Editing a minibinder against a CadR family regulator

The target was a CadR family transcriptional regulator from Tetragenococcus.

Target sequence: MNQQKLQEIYPTSSLHSFPTMNEDYLSIALSHGFLWIPKENLSSSEEKLLQSMADIDLTNYLHDEKYDHPWYTALFFNEAIPASKGSFRLIQFEYHTLEKNELLSLQEEMTTILPHTVDLFLLSKNYGVIVESFSEDALSTEELEGLFLALDSDFNSYTRFFCGAFHSFEKNFTQLFYEEEQLFLHALNDNTQDKSFDIAKRRYFIFRPSGC

Starting minibinder: RYKELVEVLLEDLGLRVSEEELEDLMRRYGRDVEVLAEAFRLVREKVERGGNPTWGEVENYIERVSKIAARLA

Predicted complex (target, then binder):
């Protein structure tokens, strides 16, 4: 569905990488990500039409309850991050056709290929986050693109990703994640060709809402 | 805004309709949300199987669903 046109109709809606289970919202699957529309802004007719088009099995997109990753807890419950020194970046990625068990195999493969310890956690069956500590061996966006192409071949998937900036662990992790998430999701919805995005490269579109 | 939503949903099904076609659809079926919802669901199933429906096919689905609904009333 067209994200921009839907947000023009429903300006109180918000774009996210995962669906909500909050009963006060309707989650609408987009080409990339989900639009959360407050139900109070929907007539019963509008809700029915949207539901007729959104054949979403939310259980296929939701994070499994038993998946208890420290970075996930830091993000959603504002708990302490599980790391203490230096700087890190977030690499956010969207993938298609991977099952949950394949993502655990993907995490293992990533730790084998990357020169550093990485932490991988999932937000949905289609969206994951890599936390990478800074090192001299950190891969370029182009080198990461090559690695994701190889992984896509092995897992019969299609993955696109966003390289975030390196930040100190003193920064607000939750705010950083959501700021970079918004940049990535808008880039995905605006650009159908690029496999990778890098915040350090000036060609990224700075999203400005219409009518601000 | 209900009309704008219907337009967005038609575009999601791969259909580009003229303003005149959209207005005619809303005039004939805009009050029958159950009919539109069921028809759009059926069209989506065809698209998911690799179909590329024409506007005429979609209108036919809407008319067929409307006739079934009228019999059940």
């Amino acid at each position: 569905m067209n994200q921009q046109k839907l947000q023009e109709i429903y300006p109180t809606s918000s774009l996210h990488s995962f669906p909500t289970m909050n009963e006060d919202y309707l989650s609408i699957a987009l080409s990339h990500g989900f639009l959360w529309i407050p139900k109070e802004n929907l007539s019963s007719s509008e809700e029915k039409l949207l539901q007729s088009m959104a054949d979403i099995d939310l259980t296929n997109y939701l994070h499994d309850e038993k998946y208890d990753h420290p970075w996930y807890t830091a993000l959603f419950f504002n708990e302490a991050i599980p790391a203490s020194k230096g700087s890190f970046r977030l690499i956010q990625f969207e993938y298609h056709t991977l099952e949950k068990n394949e993502l655990l195999s993907l995490q293992e493969e990533m730790t084998t290929i990357l020169p550093h310890t990485v932490d991988l956690f999932l937000l949905s069956k289609n969206y994951g986050v890599i936390v990478e500590s800074f090192s001299e061996d950190a891969l370029s966006t182009e080198e990461l693109e090559g690695l994701f192409l190889a992984l896509d071949s092995d897992f019969n998937s299609y993955t696109r990703f966003f390289c975030g900036a390196f930040h100190s662990f003193e920064k607000n992790f939750t705010q950083l994640f959501y700021e970079e998430e918004q940049l990535f999701l808008h880039a995905l919805n605006d650009n159908t060709q690029d496999k990778s995005f890098d915040i350090a490269k000036r060609r990224y579109f700075i999203f400005r809402p219409s009518g601000c | 805004r209900y009309k704008e939503l219907v337009e967005v949903l038609l575009e999601d099904l791969g259909l580009r309709v003229s303003e005149e076609e959209l207005e005619d659809l809303m005039r004939r079926y805009g009050r029958d949300v159950e009919v539109l919802a069921e028809a759009f669901r059926l069209v989506r199933e065809k698209v998911e199987r690799g179909g590329n429906p024409t506007w005429g096919e979609v209108e036919n689905y809407i008319e067929r669903v409307s006739k079934i609904a009228a019999r059940l009333a």

Every structure and outcome described here was computed from models of the interface, and none was measured.

1. The first trial made the edits L5K and E11N, and the pair was predicted to diminish binding sharply. In the starting design, the binder's Leu5 sat in helix 1 against the target's Glu46, Leu49 and Leu50, while Glu11, farther along that helix, formed a salt bridge with the target's Lys5. The variant had no reliable bound arrangement, so there were no new contacts to read. Burying a charge beside leucines is costly, and asparagine cannot form a salt bridge, so either edit may have contributed. The starting design remained the incumbent, the best design so far.

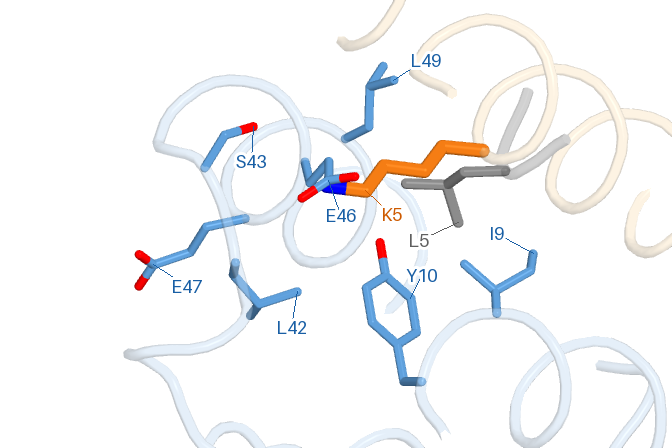
L5K, overlaid on the earlier pose near the target's Ile9, Tyr10, Glu46 and Leu49, with the old side chain in gray, the new one in orange and target residues in blue. Dashes in these pictures mark polar contacts in a single prediction; a bond that most other predictions lack is treated as absent in the text.

2. Next came L5F, L13F and E34I, for which the prediction was greatly diminished binding. The binder's Leu13 had rested against the target's Met53, and Glu34, in helix 3, had paired with the target's Lys48. This variant could not be placed with confidence either. Phenylalanine keeps the hydrophobic character of leucine but is larger and more rigid, so it may have crowded positions 5 and 13, while isoleucine removed the charge that suited Lys48. The edits were dropped.

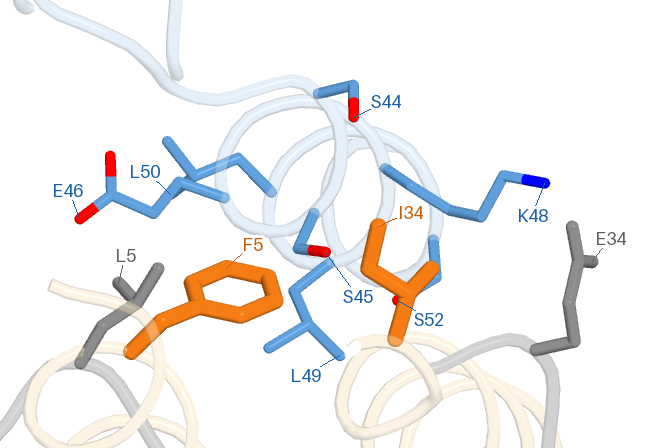
L5F and E34I, overlaid on the earlier pose beside the target's Glu46, Lys48, Leu49 and Leu50.

3. R1V, L5K and V33D together were predicted to diminish binding severely. Arg1, in the loop at the binder's N-terminus, had lain along the target's Ile9 and Tyr10, hydrogen-bonded to the backbone of Asn41 and formed a salt bridge with Glu46. Valine has neither the reach nor the charge for that job. In helix 3, the binder's Val33 had met the target's Ser45, Lys48 and Leu49, so Asp33, like Lys5, put a charge where a hydrophobic group had been. No dependable pose emerged, and the incumbent stood.

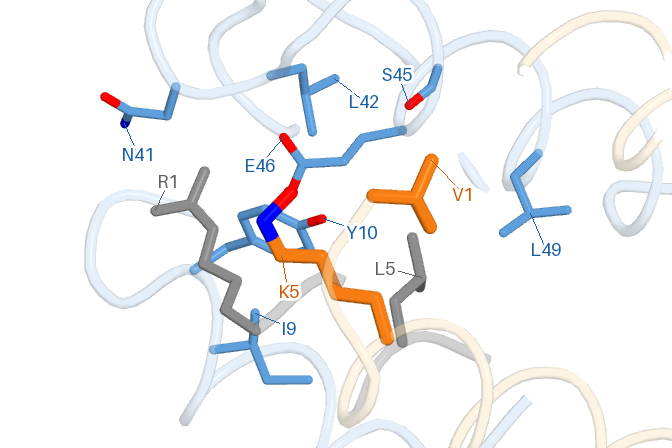
L5K and R1V, with the target's Ile9, Tyr10, Asn41, Glu46 and Leu49.

4. With E11Q and D12K, the models predicted diminished binding. The binder's Gln11 still reached the target's Lys5, but through a hydrogen bond in place of the salt bridge. The binder's Asp12, in helix 1, had touched the target's Met1 and hydrogen-bonded to its backbone, whereas Lys12 turned to Met53 and the backbone of Ala29. Elsewhere, the binder's Phe40 gained the target's Leu49, but Leu9 lost Met1 and Arg44 lost its hydrogen bond to the Met53 backbone. The new contacts apparently did not repay the lost ones, and neither edit was kept.

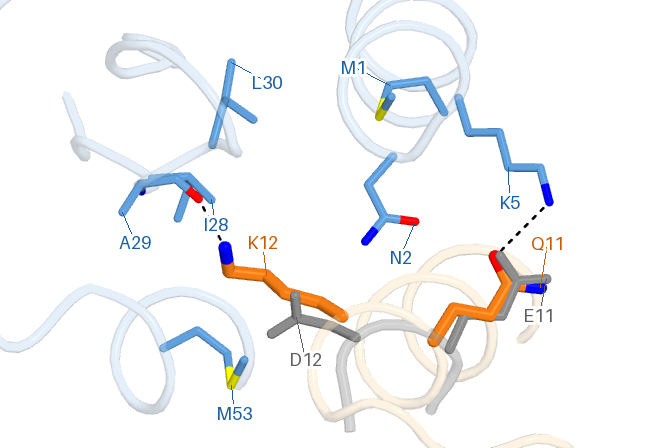
D12K and E11Q, near the target's Met1, Lys5, Ala29 and Met53.

5. The combination of R1L, V6G and R44K was predicted to diminish binding by a wide margin. Leucine could not reproduce the polar bonds of the binder's Arg1. Val6 had only grazed the target's Leu49, but glycine tends to destabilize a helix and may have loosened helix 1. Arg44, in helix 3, had leaned on the target's Met53 and bonded to its backbone. With no trustworthy model of the complex, the effect of lysine there could not be separated from the rest. The incumbent was unchanged.

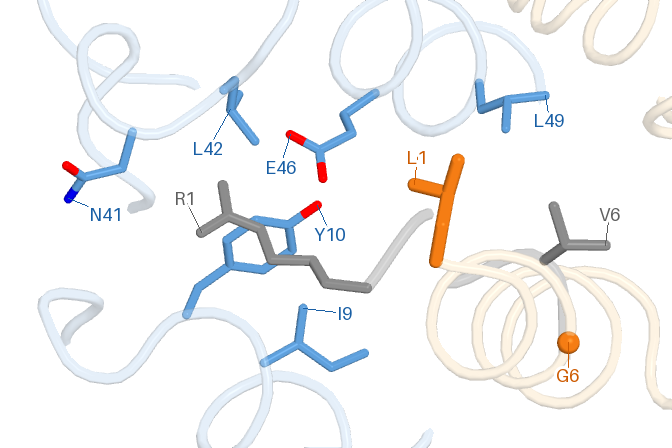
R1L and V6G, overlaid on the earlier pose near the target's Tyr10, Asn41, Glu46 and Leu49.

6. Y2F, L5F and D12K followed, and predicted binding was again much diminished. The binder's Tyr2, in helix 1, had lain against the target's Ser45 and Leu49, and phenylalanine removed only its hydroxyl. The other edits had each appeared in a losing variant already, one enlarging Leu5 and the other reversing the charge next to the target's Met1. They were the likelier suspects, although the variant found no convincing pose to confirm that. It was set aside.

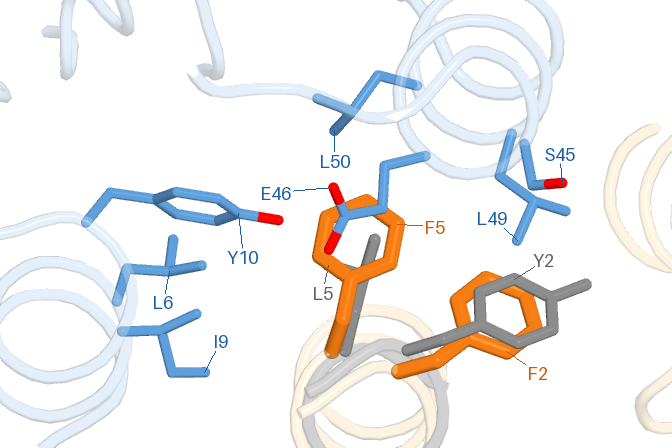
L5F and Y2F, with the target's Ser45, Glu46, Leu49 and Leu50.

7. In helix 3, A37L and R44L were predicted to diminish binding substantially. The binder's Ala37 had only skirted the target's Lys48, Leu49 and Ser52, whereas Leu37 pressed against Ser45, Glu46 and Leu49. Leu44 touched the target's Ser52 and Met53 but could not make the hydrogen bond that arginine had, and the binder's Val33 lost Leu49. Perhaps the larger residue at 37 pushed the helix out of its seat. The added hydrophobic contact did not yield a better design, and the incumbent stayed.

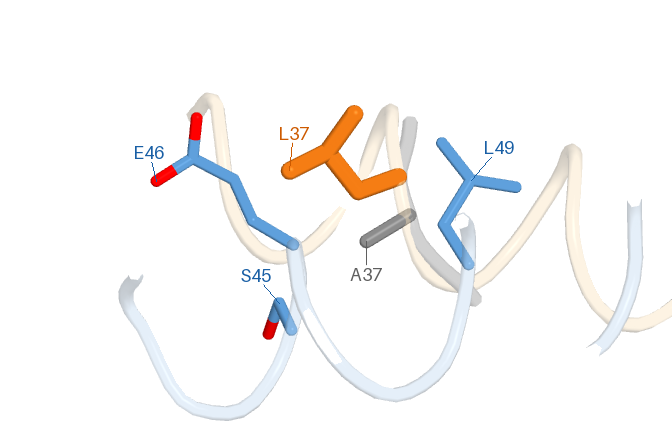
A37L beside the target's Ser45, Glu46 and Leu49, with the old binder overlaid on the new pose.

8. This trial combined L5F, L13F and R41L, with a large predicted drop in binding. The binder's Arg41, in helix 3, had merely brushed the target's Ser52, so it had little direct contact to lose. The phenylalanines were those of trial 2, and once more no credible complex formed. The repetition suggested that the target's surface around Leu49, Leu50 and Met53 did not accommodate both rings, though it could not show whether one alone would fit. Nothing was carried forward.

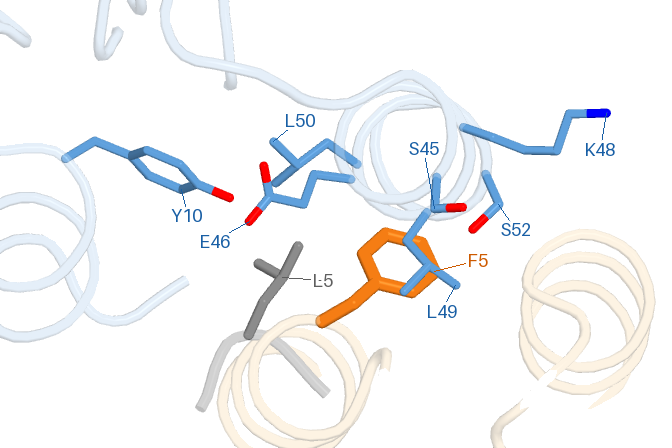
L5F, overlaid on the earlier pose among the target's Tyr10, Glu46, Leu49 and Leu50.

9. E11F and R44M were predicted to diminish binding. The binder's Phe11 gave up the salt bridge to the target's Lys5 and found no lasting contact in return. Met44 kept the target's Met53 and extended to Ile56, but lost the backbone hydrogen bond, while the binder's Phe40 picked up Leu49. Polar bonds had been traded for hydrophobic contact, seemingly at a net cost, and the starting design remained the incumbent.

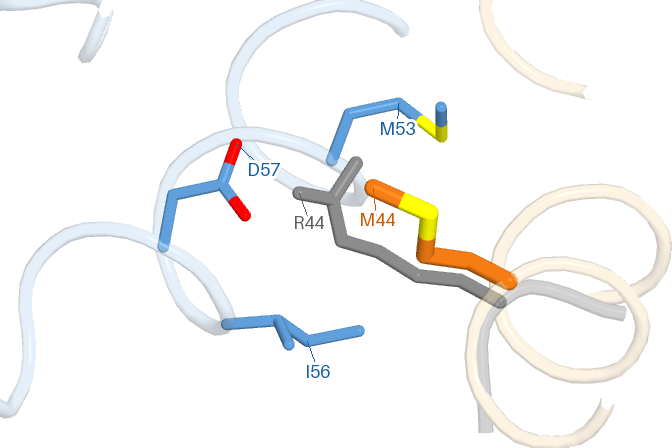
R44M, with the target's Met53, Ile56 and Asp57.

10. For R1W and V8Q, the prediction was heavily diminished binding. Tryptophan offered a broad surface but no positive charge to replace the salt bridge from the binder's Arg1 to the target's Glu46. The binder's Val8, in helix 1, had nestled against the target's Lys5 and Leu6, and glutamine made that position longer and polar. The pose became too uncertain to interpret, as it had each time Arg1 was replaced alongside other edits. Both edits were discarded.

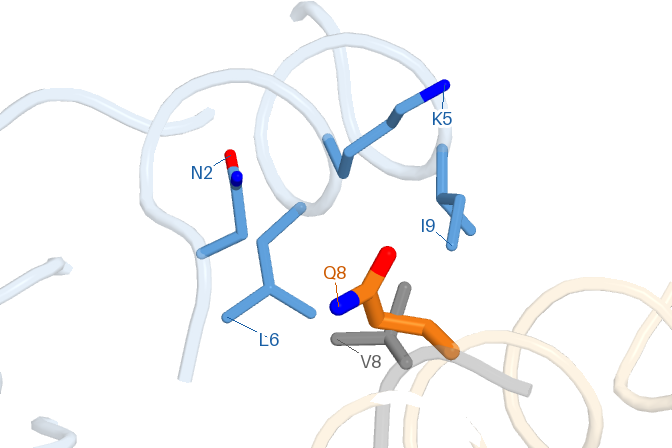
V8Q, near the target's Asn2, Lys5, Leu6 and Ile9.

11. L36F, A37E and R41E, all in helix 3, were predicted to diminish binding markedly. The binder's Phe36 stayed at the fringe of the target's Leu49, as leucine had. Glu37 settled against the target's Ser52, and Glu41 came only lightly against Ser52 and Met53, so neither acid gained a salt bridge. Meanwhile the binder's Val33 lost the target's Lys48, and Arg44 no longer rested on Met53. As in trial 7, enlarging Ala37 coincided with lost contact at Val33, hinting at limited room. The incumbent held.

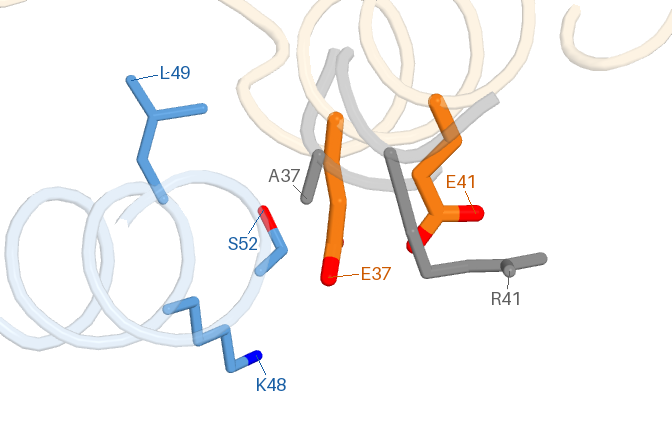
A37E and R41E, facing the target's Lys48, Leu49 and Ser52.

12. E34D, R44K and E48I, also in helix 3, were predicted to boost binding. The binder's shorter Asp34 preserved the salt bridge to the target's Lys48. Lys44 left the target's Met53 to lie against Ile56 and pair with Asp57. The binder's Glu48 had made no consistent contact, but Ile48 reached the target's Ile56, as did the binder's Glu45. Around the target's Leu49, the binder's Ala37 gained contact while Leu5 and Val33 lost it. The gain plausibly came from extending the interface to Ile56 and its acidic neighbour, though no single edit could be credited. This variant became the incumbent.

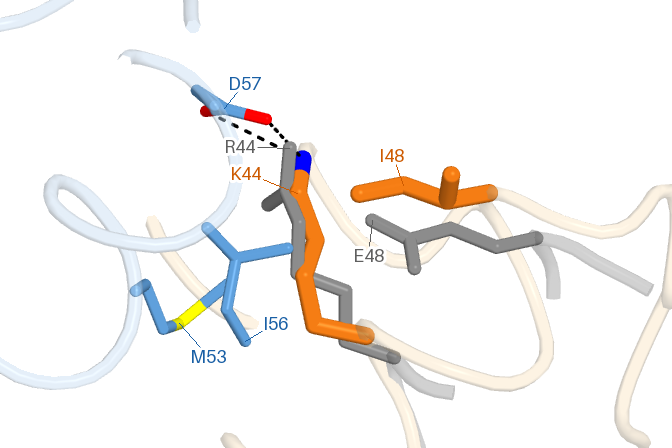
R44K and E48I, with the target's Met53, Ile56 and Asp57.

13. Adding V33M and A73Q to that design was predicted to diminish binding. The binder's Val33 had been touching the target's Ser45 and Lys48, and Met33 retained only Ser45. Position 73, at the binder's C-terminus, made no persistent contact before or after. The binder's Tyr2 shifted from the target's Leu49 to Ser43 and Glu46, and Leu5 regained Leu49, but Phe40 lost Met53 and Lys44 lost Ile56. The longer side chain at 33 may have displaced helix 3. The trial 12 design remained the incumbent.

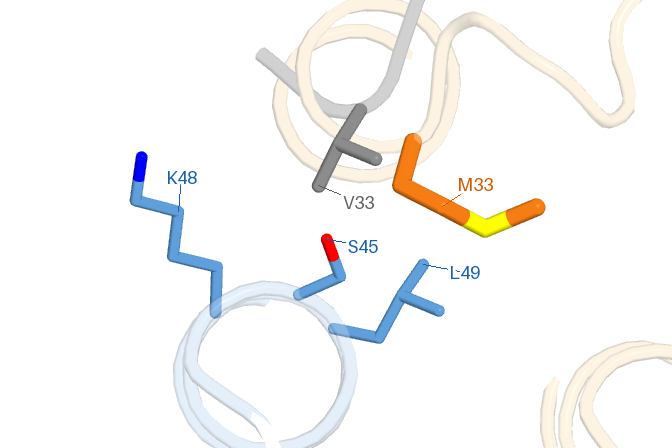
V33M, beside the target's Ser45, Lys48 and Leu49.

14. With Y2M and D12A in helix 1, the models predicted a boost in binding. In the incumbent, the binder's Tyr2 had touched only the target's Leu49, whereas the flexible Met2 spread across Ser45, Glu46 and Leu49. Ala12 gave up a backbone hydrogen bond and contact with Met53, but stayed against the target's Met1 and removed a negative charge that had been close to its Asp57. The binder's Leu5, Val33 and Phe40 all closed onto Leu49. There were losses too: Asp34 fitted less closely against the target's Lys48, Glu45 left Ile56, and Lys44 released Asp57, now pairing with Asp55. Better coverage of Leu49 and relief of repulsion were both plausible causes. The edits joined the incumbent.

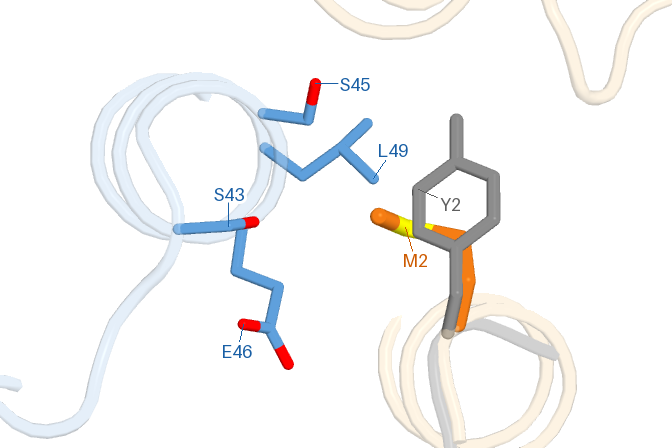
Y2M, with the target's Ser43, Ser45, Glu46 and Leu49.

15. Despite their conservative chemistry, A12S, K44R and I48L were predicted to diminish binding. The binder's Ser12 touched the target's Met1 just as alanine had. Lys44 had lain along the target's Asp55 and Ile56, salt-bridged to Asp55 and hydrogen-bonded to the Ser52 backbone. Arg44 returned to Met53 and its backbone, still touching Asp55 but losing the salt bridge and Ile56. The binder's Leu48 lost isoleucine's light contact with Ile56 and Thr59, and Phe40 lost Met53, although Asp34 drew closer to Lys48. A weaker hold near Ile56 was the likeliest explanation, and the incumbent was retained.

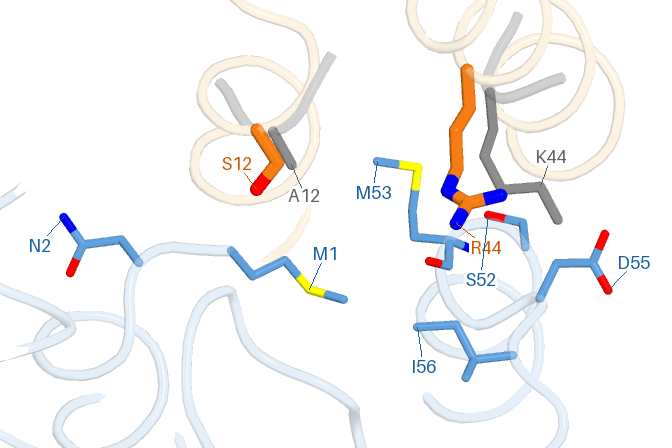
K44R and A12S, near the target's Met1, Ser52, Met53, Asp55 and Ile56.

16. L5R with K44R was predicted to diminish binding drastically, and no pose could be assigned with confidence. The reversal at position 44 had still allowed a complex in the previous trial, so suspicion fell mainly on the binder's Arg5. Like lysine earlier, it brought a long, charged side chain to the target's Leu49 and Leu50, and the nearby Glu46 apparently did not compensate. Neither edit survived.

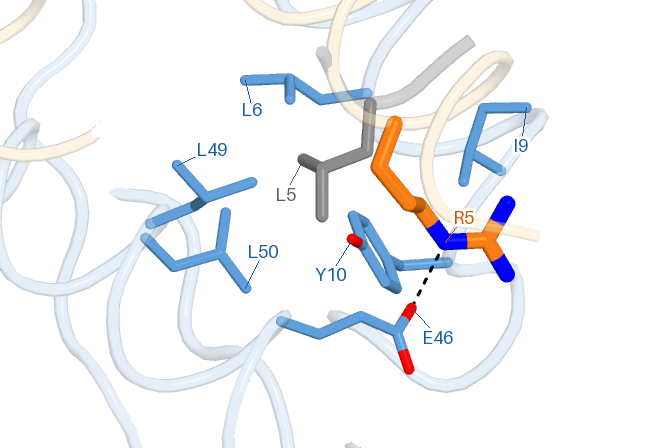
L5R, among the target's Leu6, Ile9, Tyr10, Glu46, Leu49 and Leu50.

17. L5V and I48L left predicted binding essentially unchanged. The binder's Val5 kept the target's Leu50 and exchanged Glu46 and Leu49 for Ile9 and Tyr10, staying in hydrophobic surroundings. Leu48 this time rested against the target's Ile56, which isoleucine had only grazed. Unless opposing effects cancelled, both positions tolerated another compact aliphatic residue, which also made I48L a less likely culprit in trial 15. With no clear gain, the incumbent stayed.

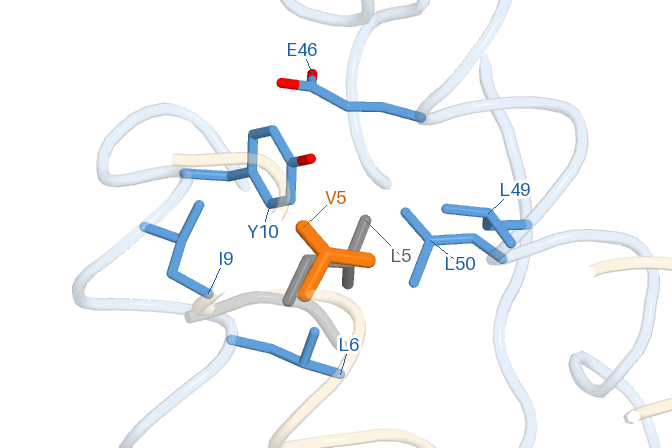
L5V, with the target's Ile9, Tyr10, Glu46, Leu49 and Leu50.

18. E4A, L36M and F40L were predicted to diminish binding. The binder's Ala4, in helix 1, kept the contact that glutamate had made with the target's Ile9, and Met36 met Leu49 more fully than leucine had. However, Phe40 had spanned the target's Leu49 and Met53 from helix 3, and the smaller Leu40 reached only Met53. Losing that bridging ring may have outweighed the gain at 36. These edits were not kept.

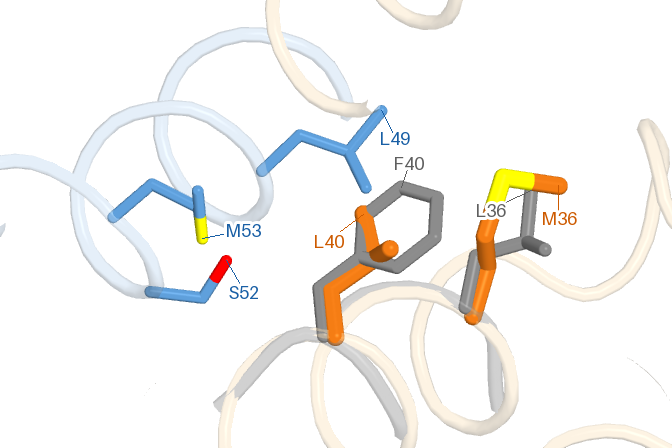
F40L and L36M, against the target's Leu49, Ser52 and Met53.

The best design overall was therefore the one from trial 14, carrying Y2M, D12A, E34D, R44K and E48I. It was predicted to bind far better than the starting design, and its interface was modelled with confidence.

Final minibinder: RMKELVEVLLEALGLRVSEEELEDLMRRYGRDVDVLAEAFRLVKEKVIRGGNPTWGEVENYIERVSKIAARLA

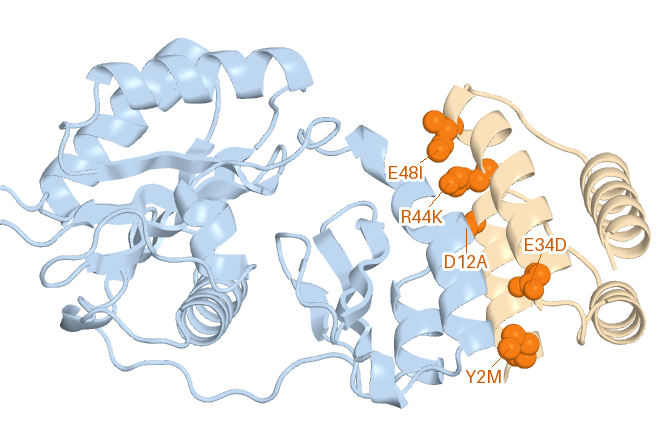
The final complex, with the target in pale blue, the binder in pale orange and the side chains that differ from the start as orange spheres.

Taken together, the predictions favored a close hydrophobic fit over the target's Leu49, Leu50 and Met53, supplied by the binder's Met2, Leu5, Leu9, Leu13, Val33 and Phe40. They favored leucine or valine at position 5, a flexible hydrophobic residue at 2 and a ring at 40. Toward the target's N-terminus, the binder's Glu4 and Val8 covered Ile9, Lys5 and Leu6, and a small, uncharged Ala12 met Met1.

Around that core, the models preferred matched charges: the binder's Arg1 with the target's Glu46, Glu11 with Lys5, an acid at 34 with Lys48, and Lys44 with Asp55 or Asp57, alongside an aliphatic residue at 48 near Ile56. They disfavored variants that put a charge or a ring at binder position 5, enlarged 13, 33 or 37, placed lysine at 12, or removed the salt bridges at 1 and 11. Because every trial combined edits, these preferences were inferred from patterns, and none was established for a single substitution.